Student: Which surface of the target does this nanobody cover?

Tutor: A mostly helical patch, mixing charged and hydrophobic side chains, on an oxo-4-hydroxy-4-carboxy-5-ureidoimidazoline decarboxylase domain-containing protein from a Chloroflexota bacterium. Structures and binding changes alike are computed predictions for each variant, not measurements.

Student: Here is the target: MSDDLRSVFERSPTLLERLIPRLTADDSPEDVVEKTRVIIEELPETDQIAILEAHPRIGAPVSTLSEPSRREQGAEAEASVLRELMTLQAQYERAFGFRFVVFVAGRSKEQLLPVLRERLTRSRHAELRAGIDAFLAISLDRLRKARAEAR

And the starting nanobody: QVQLVESGGGSVQPGESLRLSCQASGRDSYLFSIAWYRQAPGKQRELVARITPYIEPTYGDSAWGRFTISRDNTRNTVYLQMTSLNVEDTAVYYCNGGSYSRDNLKEKLDYWGRGTQVTVSS

Here is the predicted structure of the unmutated complex.
């Protein structure tokens, strides 16, 4: 297993401990993420929430972001966009009891506003699932990039 | 156990369109990666398209620009939209999905549908 697993899962040590013994040398990033999904589905909700809570909020100060999070969040946004994002994320956390997690996929912070507004209209169960799916997407993207850089 | 059932095949004329569906059912029927393969008479089975959550779909050489794969998680269904069909697209189209055993995550389980025939002829 490579150091890329530690960088992807650095704030989820319980998950990493369950995952490492189940990996093989031939596992692709997709294999790793699929195994991660199976492990997460066996976890109690409190542990699933802890996985989401390990991710930084969109618009967090750049000095507090890991390098992968900084790359994923991209360029700075106007102050009004950041304030609205912070307001909506606080509403999200009050409504659902866990952090908003999204795979940015190259979108600007302004483009995430309607995504967040729409997700605020969903059920808590749907949002817990969406958050875990986003975590898996972020993990896959990071693993693929880590393997490409190591070549 | 997961069952994959294809539908939407049939006979069409060149230039027409078809939409194939692959429905997953059974215990633990969510599959992370789902793909369409096809096999024409006398040829080897080839990848047409693959969808994995969170990334752009992958297309085989014969499909790019004409076919689109998509997924509806609420219906647990994957679609292949085929346009600008030609005679060379005549084949049995198979749905394929993969998962890992819950009892042993080092054991990869591979699921295939029975296939649906697509025939393109004038």
């Amino acid at each position: 297993m490579s150091d890329d697993l530690r960088s992807v899962f650095e704030r989820s040590p319980t998950l990493l401990e369950r995952l490492i013994p189940r990996l093989t040398a031939d596992d692709s990033p997709e294999d790793v993420v699929e195994k991660t999904r199976v492990i997460i589905e066996e976890l109690p909700e409190t542990d699933q929430i802890a996985i989401l809570e390990a991710h930084p909020r969109i618009g967090a100060p750049v000095s507090t972001l890991s390098e992968p999070s900084r790359r994923e969040q991209g360029a700075e946004a106007e102050a009004s966009v950041l304030r609205e994002l912070m307001t909506l994320q606080a509403q999200y956390e009050r409504a659902f009891g866990f952090r908003f997690v999204v795979f940015v996929a190259g979108r600007s912070k302004e483009q995430l506003l309607p995504v967040l507004r729409e997700r605020l209209t969903r059920s808590r169960h749907a949002e817990l699932r969406a958050g875990i799916d986003a975590f898996l997407a972020i993990s896959l993207d990071r693993l693929r990039k880590a393997r490409a850089e190591a070549r | 156990q997961v069952q994959l059932v294809e539908s939407g095949g049939g006979s069409v004329q060149p230039g027409e369109s078809l939409r194939l569906s692959c429905q997953a059912s059974g215990r633990d029927s969510y599959l992370f990666s789902i793909a369409w393969y096809r096999q024409a008479p006398g040829k080897q089975r080839e990848l047409v398209a693959r969808i994995t959550p969170y990334i752009e779909p992958t297309y085989g050489d014969s499909a790019w620009g004409r076919f689109t794969i998509s997924r509806d998680n609420t219906r647990n269904t994957v679609y292949l939209q085929m346009t600008s069909l030609n005679v060379e697209d005549t084949a049995v189209y198979y749905c394929n999905g993969g998962s890992y055993s819950r009892d042993n995550l080092k054991e990869k389980l591979d699921y295939w549908g029975r296939g649906t025939q697509v025939t393109v002829s004038s």

How do they meet?

Tutor: Through all three binding loops: Tyr30 and Phe32 in CDR1, Tyr54 and Ile55 in CDR2, and Tyr100, Arg102, Leu105, Lys106 and Lys108 in CDR3. Numbering is sequential, not an antibody scheme. Each round starts from the best design so far, the parent sequence.

Student: Does Lys106Pro reduce binding?

Tutor: Yes, it reduces predicted binding, so the parent stays. The lysine rests against target Arg22 and Thr24, while the variant has no reliable placement. Proline restricts the backbone, which may distort CDR3.

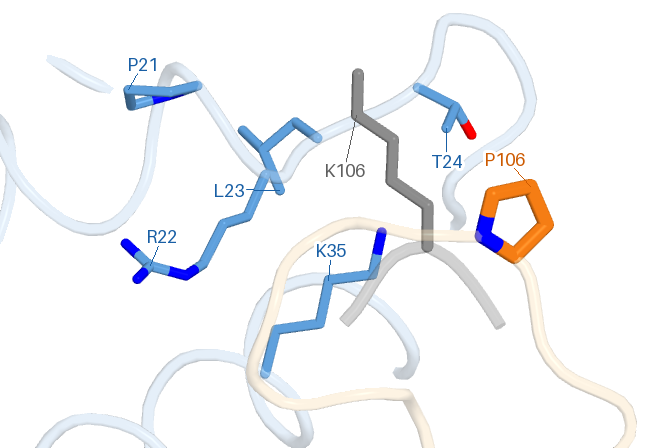
Lys106Pro is overlaid on the parent's pose near target Arg22 and Thr24, with the old side chain gray, the new one orange and target residues blue. Here and below, any dashes link polar atoms that lie close in one sampled model; the text goes by what most predictions agree on, which may be fewer bonds.

Student: Are Phe32Asn, Leu105Tyr and Lys106Ala bad news for binding?

Tutor: Yes, the prediction is weaker, and they are dropped. Binder Phe32 covers target Val33 and Glu34, and binder Leu105 nestles among target Arg22, Lys35, Val38 and Ile39. Disturbing that packing or shortening the lysine could be responsible, but the new contacts are uncertain.

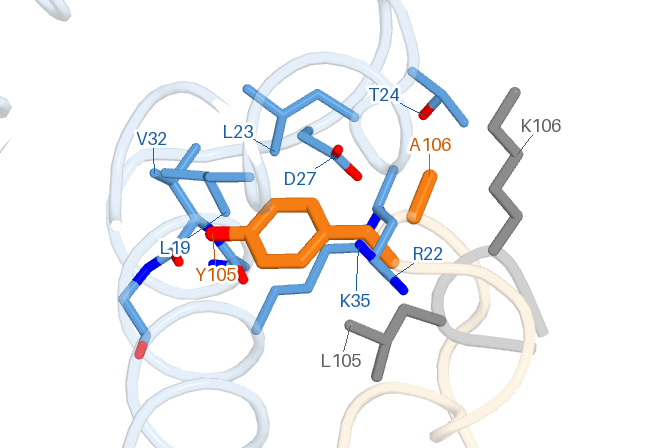
Leu105Tyr and Lys106Ala are overlaid on the parent's pose near target Arg22, Thr24 and Lys35.

Student: True or false: the Thr52Phe, Pro53Leu, Tyr54Ser variant binds less tightly than the parent.

Tutor: False; it is predicted to bind more tightly and becomes the parent sequence. In CDR2, Leu53 meets target Arg37 and Asp133, where proline had no lasting contact. Ser54 gives up tyrosine's packing on target Asp133, Leu136 and Ala137, while Phe52 just grazes target Arg144. Binder Tyr30 gains hydrogen bonds to target Arg37 and Asp133, and binder Lys106 loses its packing. No substitution can take sole credit.

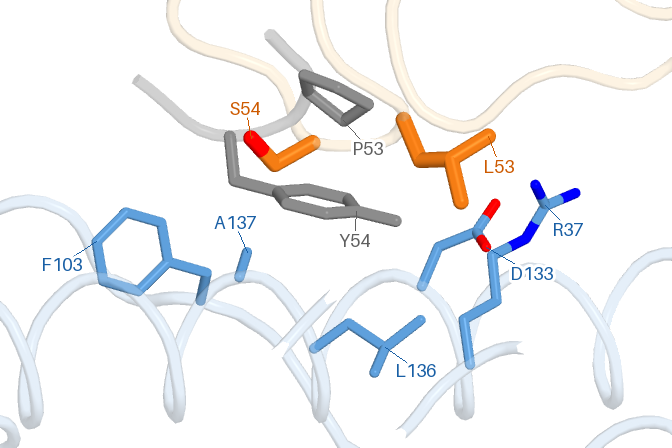
Tyr54Ser and Pro53Leu appear with target Arg37, Asp133, Leu136 and Ala137.

Student: True or false: Phe32Trp, Ser33Leu and Leu105Arg make a weaker binder.

Tutor: True, far weaker in the prediction, so none is kept. Binder Ser33 has no stable contact, but Phe32 and Leu105 both lie against the target. Tryptophan may be too large, and arginine brings charge toward target Val38 and Ile39. Without a dependable pose, both explanations are inferences.

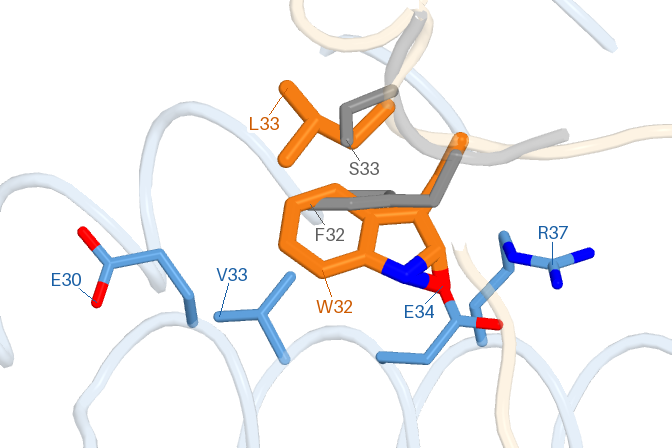
Phe32Trp and Ser33Leu appear with target Val33, Glu34 and Arg37.

Student: Would you expect Phe52His, Leu53Pro and Ser54Phe to help the binder engage?

Tutor: No, they are expected to hinder it greatly, and the parent stands. The leucine touching target Arg37 and Asp133 is gone, and no clear pose emerges. Yet the starting binder also has Pro53 beside an aromatic residue, so that loss hardly explains the whole drop.

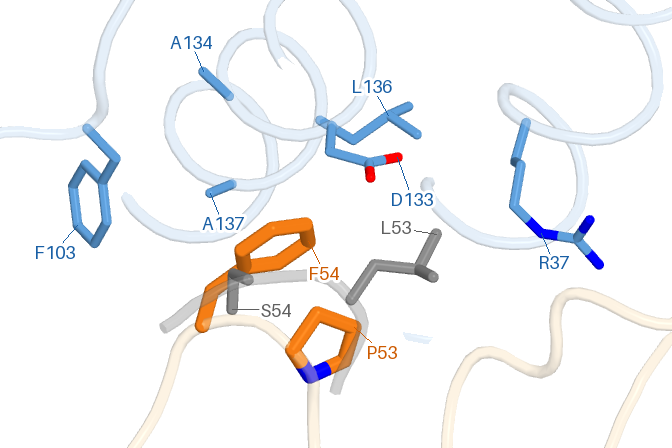
Ser54Phe and Leu53Pro appear with target Arg37, Asp133 and Ala137.

Student: After Pro57Ala, does binding go down?

Tutor: No, predicted binding stays about level, and the substitution is not adopted. Neither residue at this CDR2 position steadily touches the target. Binder Glu56 gains a salt bridge to target Arg144, and binder Leu53 reaches target Leu136 and Ala137, without evident benefit.

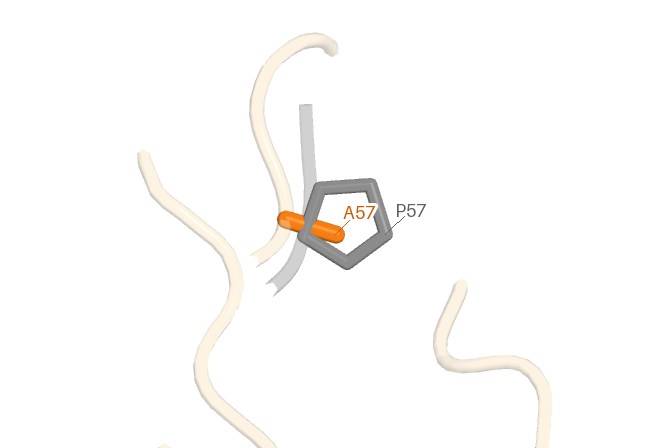
Pro57Ala is shown with no target residue close enough to draw.

Student: Does Leu105Phe reduce binding?

Tutor: Yes, modelled binding falls, so leucine stays. It fits against target Arg22, Val38 and Ile39, whereas the variant cannot be placed with confidence. Since phenylalanine is also hydrophobic, this single substitution suggests that size and shape matter here.

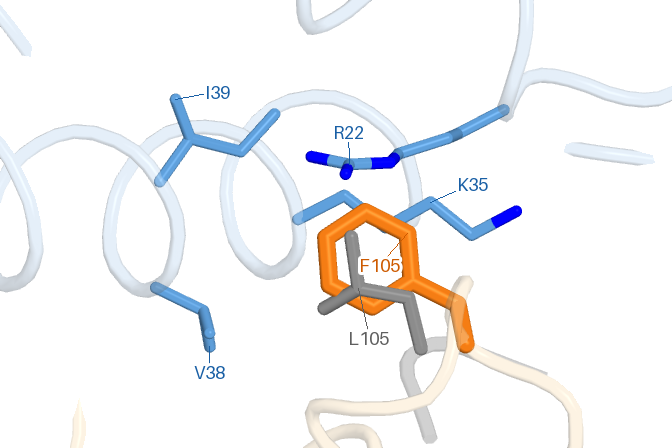
Leu105Phe appears with target Arg22, Lys35, Val38 and Ile39.

Student: Are Phe32His, Phe52Gln and Leu53Asp bad news for binding?

Tutor: Yes, very bad news in the prediction, and all are discarded. Three hydrophobic side chains become polar or charged. Histidine may cover target Val33 less well, and aspartate could be repelled by target Asp133 despite the nearby Arg37, though the new arrangement is unresolved.

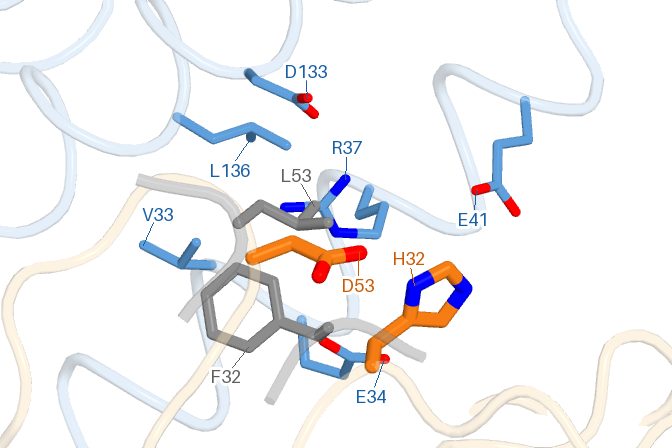
Phe32His and Leu53Asp appear with target Val33, Glu34, Arg37 and Asp133.

Student: True or false: the Tyr30Trp, Phe32Gln, Ser54His variant binds less tightly than the parent.

Tutor: True, it is predicted to bind far less tightly and is set aside. Binder Tyr30 hydrogen-bonds to target Asp133 and leans on target Arg37 and Arg129. Losing its hydroxyl, or the ring of Phe32, may loosen CDR1, but there is no trustworthy pose to check.

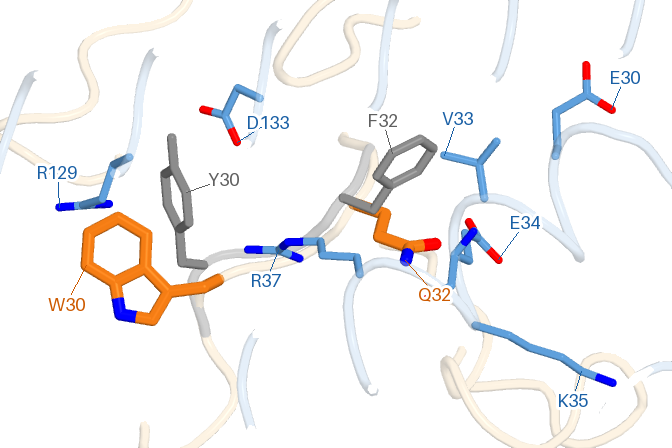
Phe32Gln and Tyr30Trp are overlaid on the parent's pose near target Val33, Arg37, Arg129 and Asp133.

Student: True or false: Phe32His, Tyr100Phe and Leu105Asp make a weaker binder.

Tutor: True, much weaker as computed, so the parent remains. Binder Tyr100 lies along target Asp31, Glu34 and Lys35, hydrogen-bonding to Asp31. Phenylalanine lacks its hydroxyl, and aspartate puts charge where leucine meets hydrophobic residues. The new contacts are unclear, and any of the three could contribute.

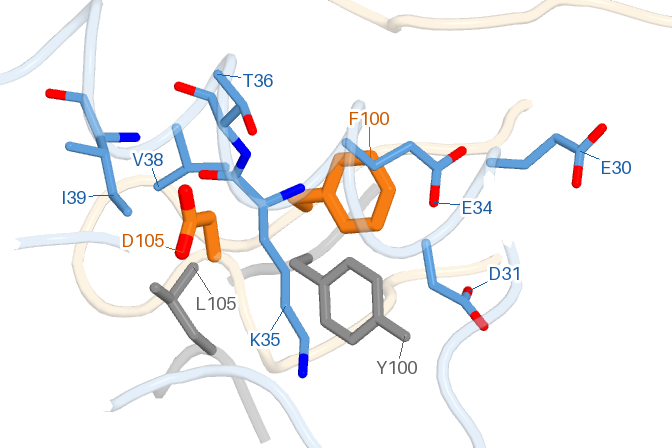
Tyr100Phe and Leu105Asp are overlaid on the parent's pose near target Asp31, Lys35, Val38 and Ile39.

Student: Would you expect Leu109Tyr to help the binder engage?

Tutor: Yes, it is predicted to help, and it joins the parent sequence. This CDR3 position has no steady target contact before or after, so the effect is probably indirect. Binder Tyr30 trades its hydrogen bonds for one to target Glu41, binder Leu31 meets target Arg37, and binder Phe32 leaves target Val33.

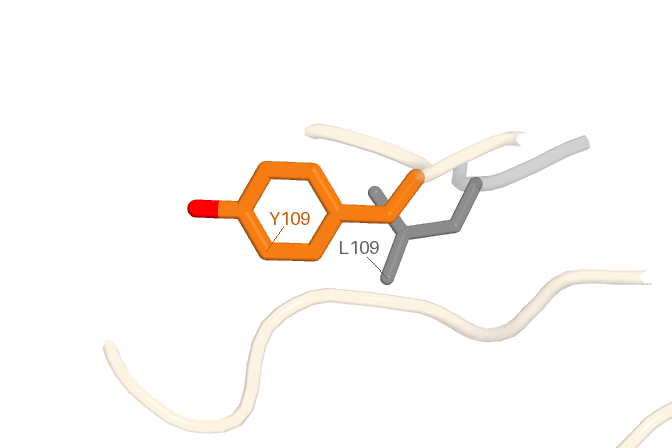
Leu109Tyr is shown with no target residue within drawing range.

Student: After Tyr30Gln, Phe52Trp and Leu105Ala, does binding go down?

Tutor: Yes, predicted binding drops sharply, and the parent is retained. By now binder Phe52 sits against target Glu30, Val33, Glu34 and Leu140, where tryptophan might crowd. Alanine would remove most of leucine's packing, and glutamine might disturb the contact with target Glu41. The variant's placement is too uncertain to tell.

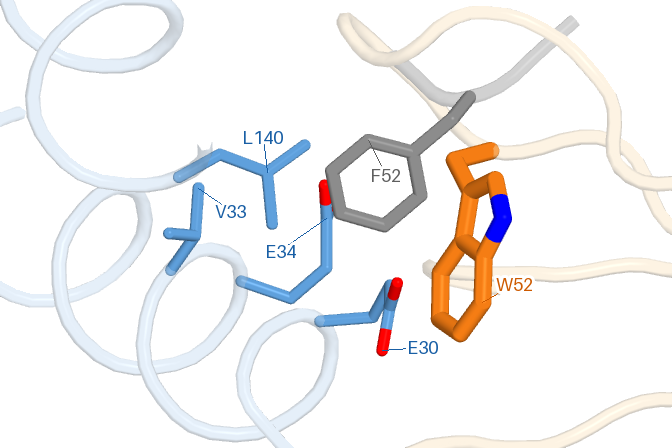
Phe52Trp appears with target Glu30, Val33, Glu34 and Leu140.

Student: Do Ile34Ala, Pro57Ala and Gly98Leu reduce binding?

Tutor: No, they greatly increase predicted binding and are carried forward. None of these positions, one per loop, steadily touches the target before or after. Elsewhere, binder Arg102 gains a salt bridge to target Glu41, binder Tyr30 moves from Glu41 to target Arg37, and binder Phe32 gains packing on target Glu34. The loops may be better supported. Pro57Ala alone is neutral in an earlier parent, which points toward the other two or the combination.

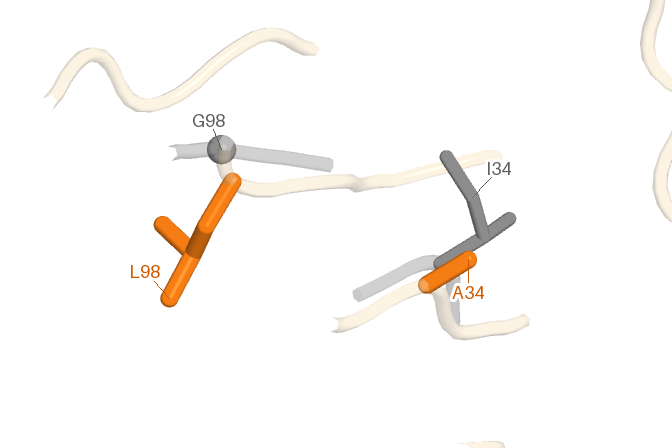
Gly98Leu and Ile34Ala are shown with the old binder overlaid on the new pose and no target residue near enough to draw.

Student: Is Asp110Asn bad news for binding?

Tutor: No, the prediction is neither good nor bad, and the parent stays. Neither side chain at this CDR3 position holds a target contact, so the charge seems to matter little.

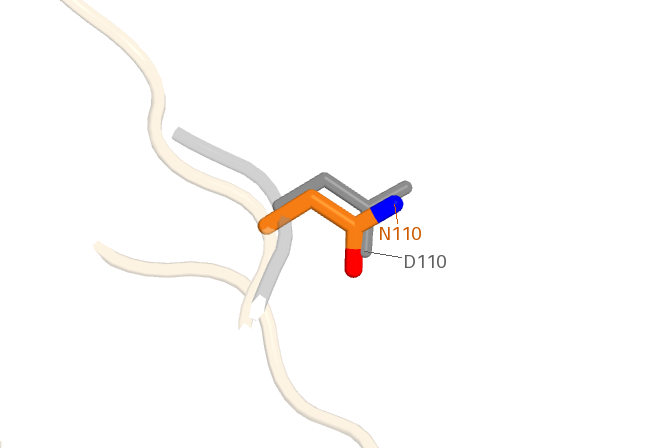
Asp110Asn is shown with no target residue close enough to include.

Student: True or false: the Phe52Ser, Ile55Trp, Arg102His variant binds less tightly than the parent.

Tutor: True, far less tightly as modelled, so it is not kept. In the parent, binder Ile55 covers target Asp133, Leu136 and Ala137, and binder Arg102 pairs with target Glu41. The variant sits differently: its Ser52 meets target Ser2, its Trp55 meets target Leu23, Thr24 and Ala25, and its His102 only brushes target Pro13 and Glu17. Changing three contact residues together may undo the original fit.

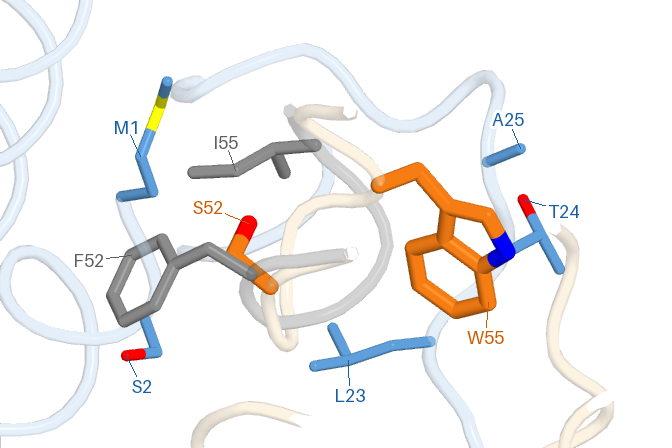
Ile55Trp and Phe52Ser are shown with the old binder overlaid on the new pose near target Ser2, Leu23, Thr24 and Ala25.

Student: Which design is best overall?

Tutor: The one carrying Ile34Ala, Thr52Phe, Pro53Leu, Tyr54Ser, Pro57Ala, Gly98Leu and Leu109Tyr. Its interface is confidently modelled, and its predicted binding is far better than at the start.

Its sequence is: QVQLVESGGGSVQPGESLRLSCQASGRDSYLFSAAWYRQAPGKQRELVARIFLSIEATYGDSAWGRFTISRDNTRNTVYLQMTSLNVEDTAVYYCNGLSYSRDNLKEKYDYWGRGTQVTVSS

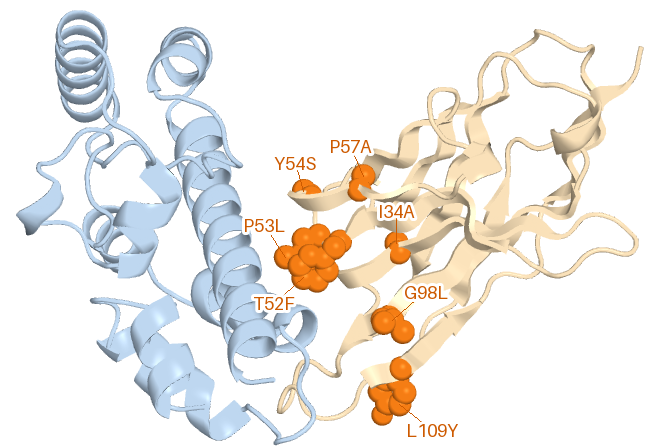
The whole final complex shows the target in pale blue, the binder in pale orange and side chains differing from the start as orange spheres.

Student: What does this target want from a binder?

Tutor: The predictions favor hydrophobic packing with polar partners around it. Binder Leu105 fits against target Arg22, Lys35 and Val38. In CDR2, Phe52 covers target Val33 and Leu140, Leu53 meets target Arg37, and Ile55 covers target Leu136 and Ala137. The CDR1 aromatics Tyr30 and Phe32 rest on target Arg37 and Glu34. Target Asp31 takes a hydrogen bond from binder Tyr100 and a salt bridge from binder Lys108, while target Glu41 and Arg144 pair with binder Arg102 and Glu56, respectively.

The predictions also favor Tyr109 and the combination of Ala34, Ala57 and Leu98, binder residues without steady target contact. They disfavor phenylalanine at binder position 105 and proline at 106. With less certainty, because those substitutions come in groups, they argue against making the binder's packing residues polar, charged or bulkier.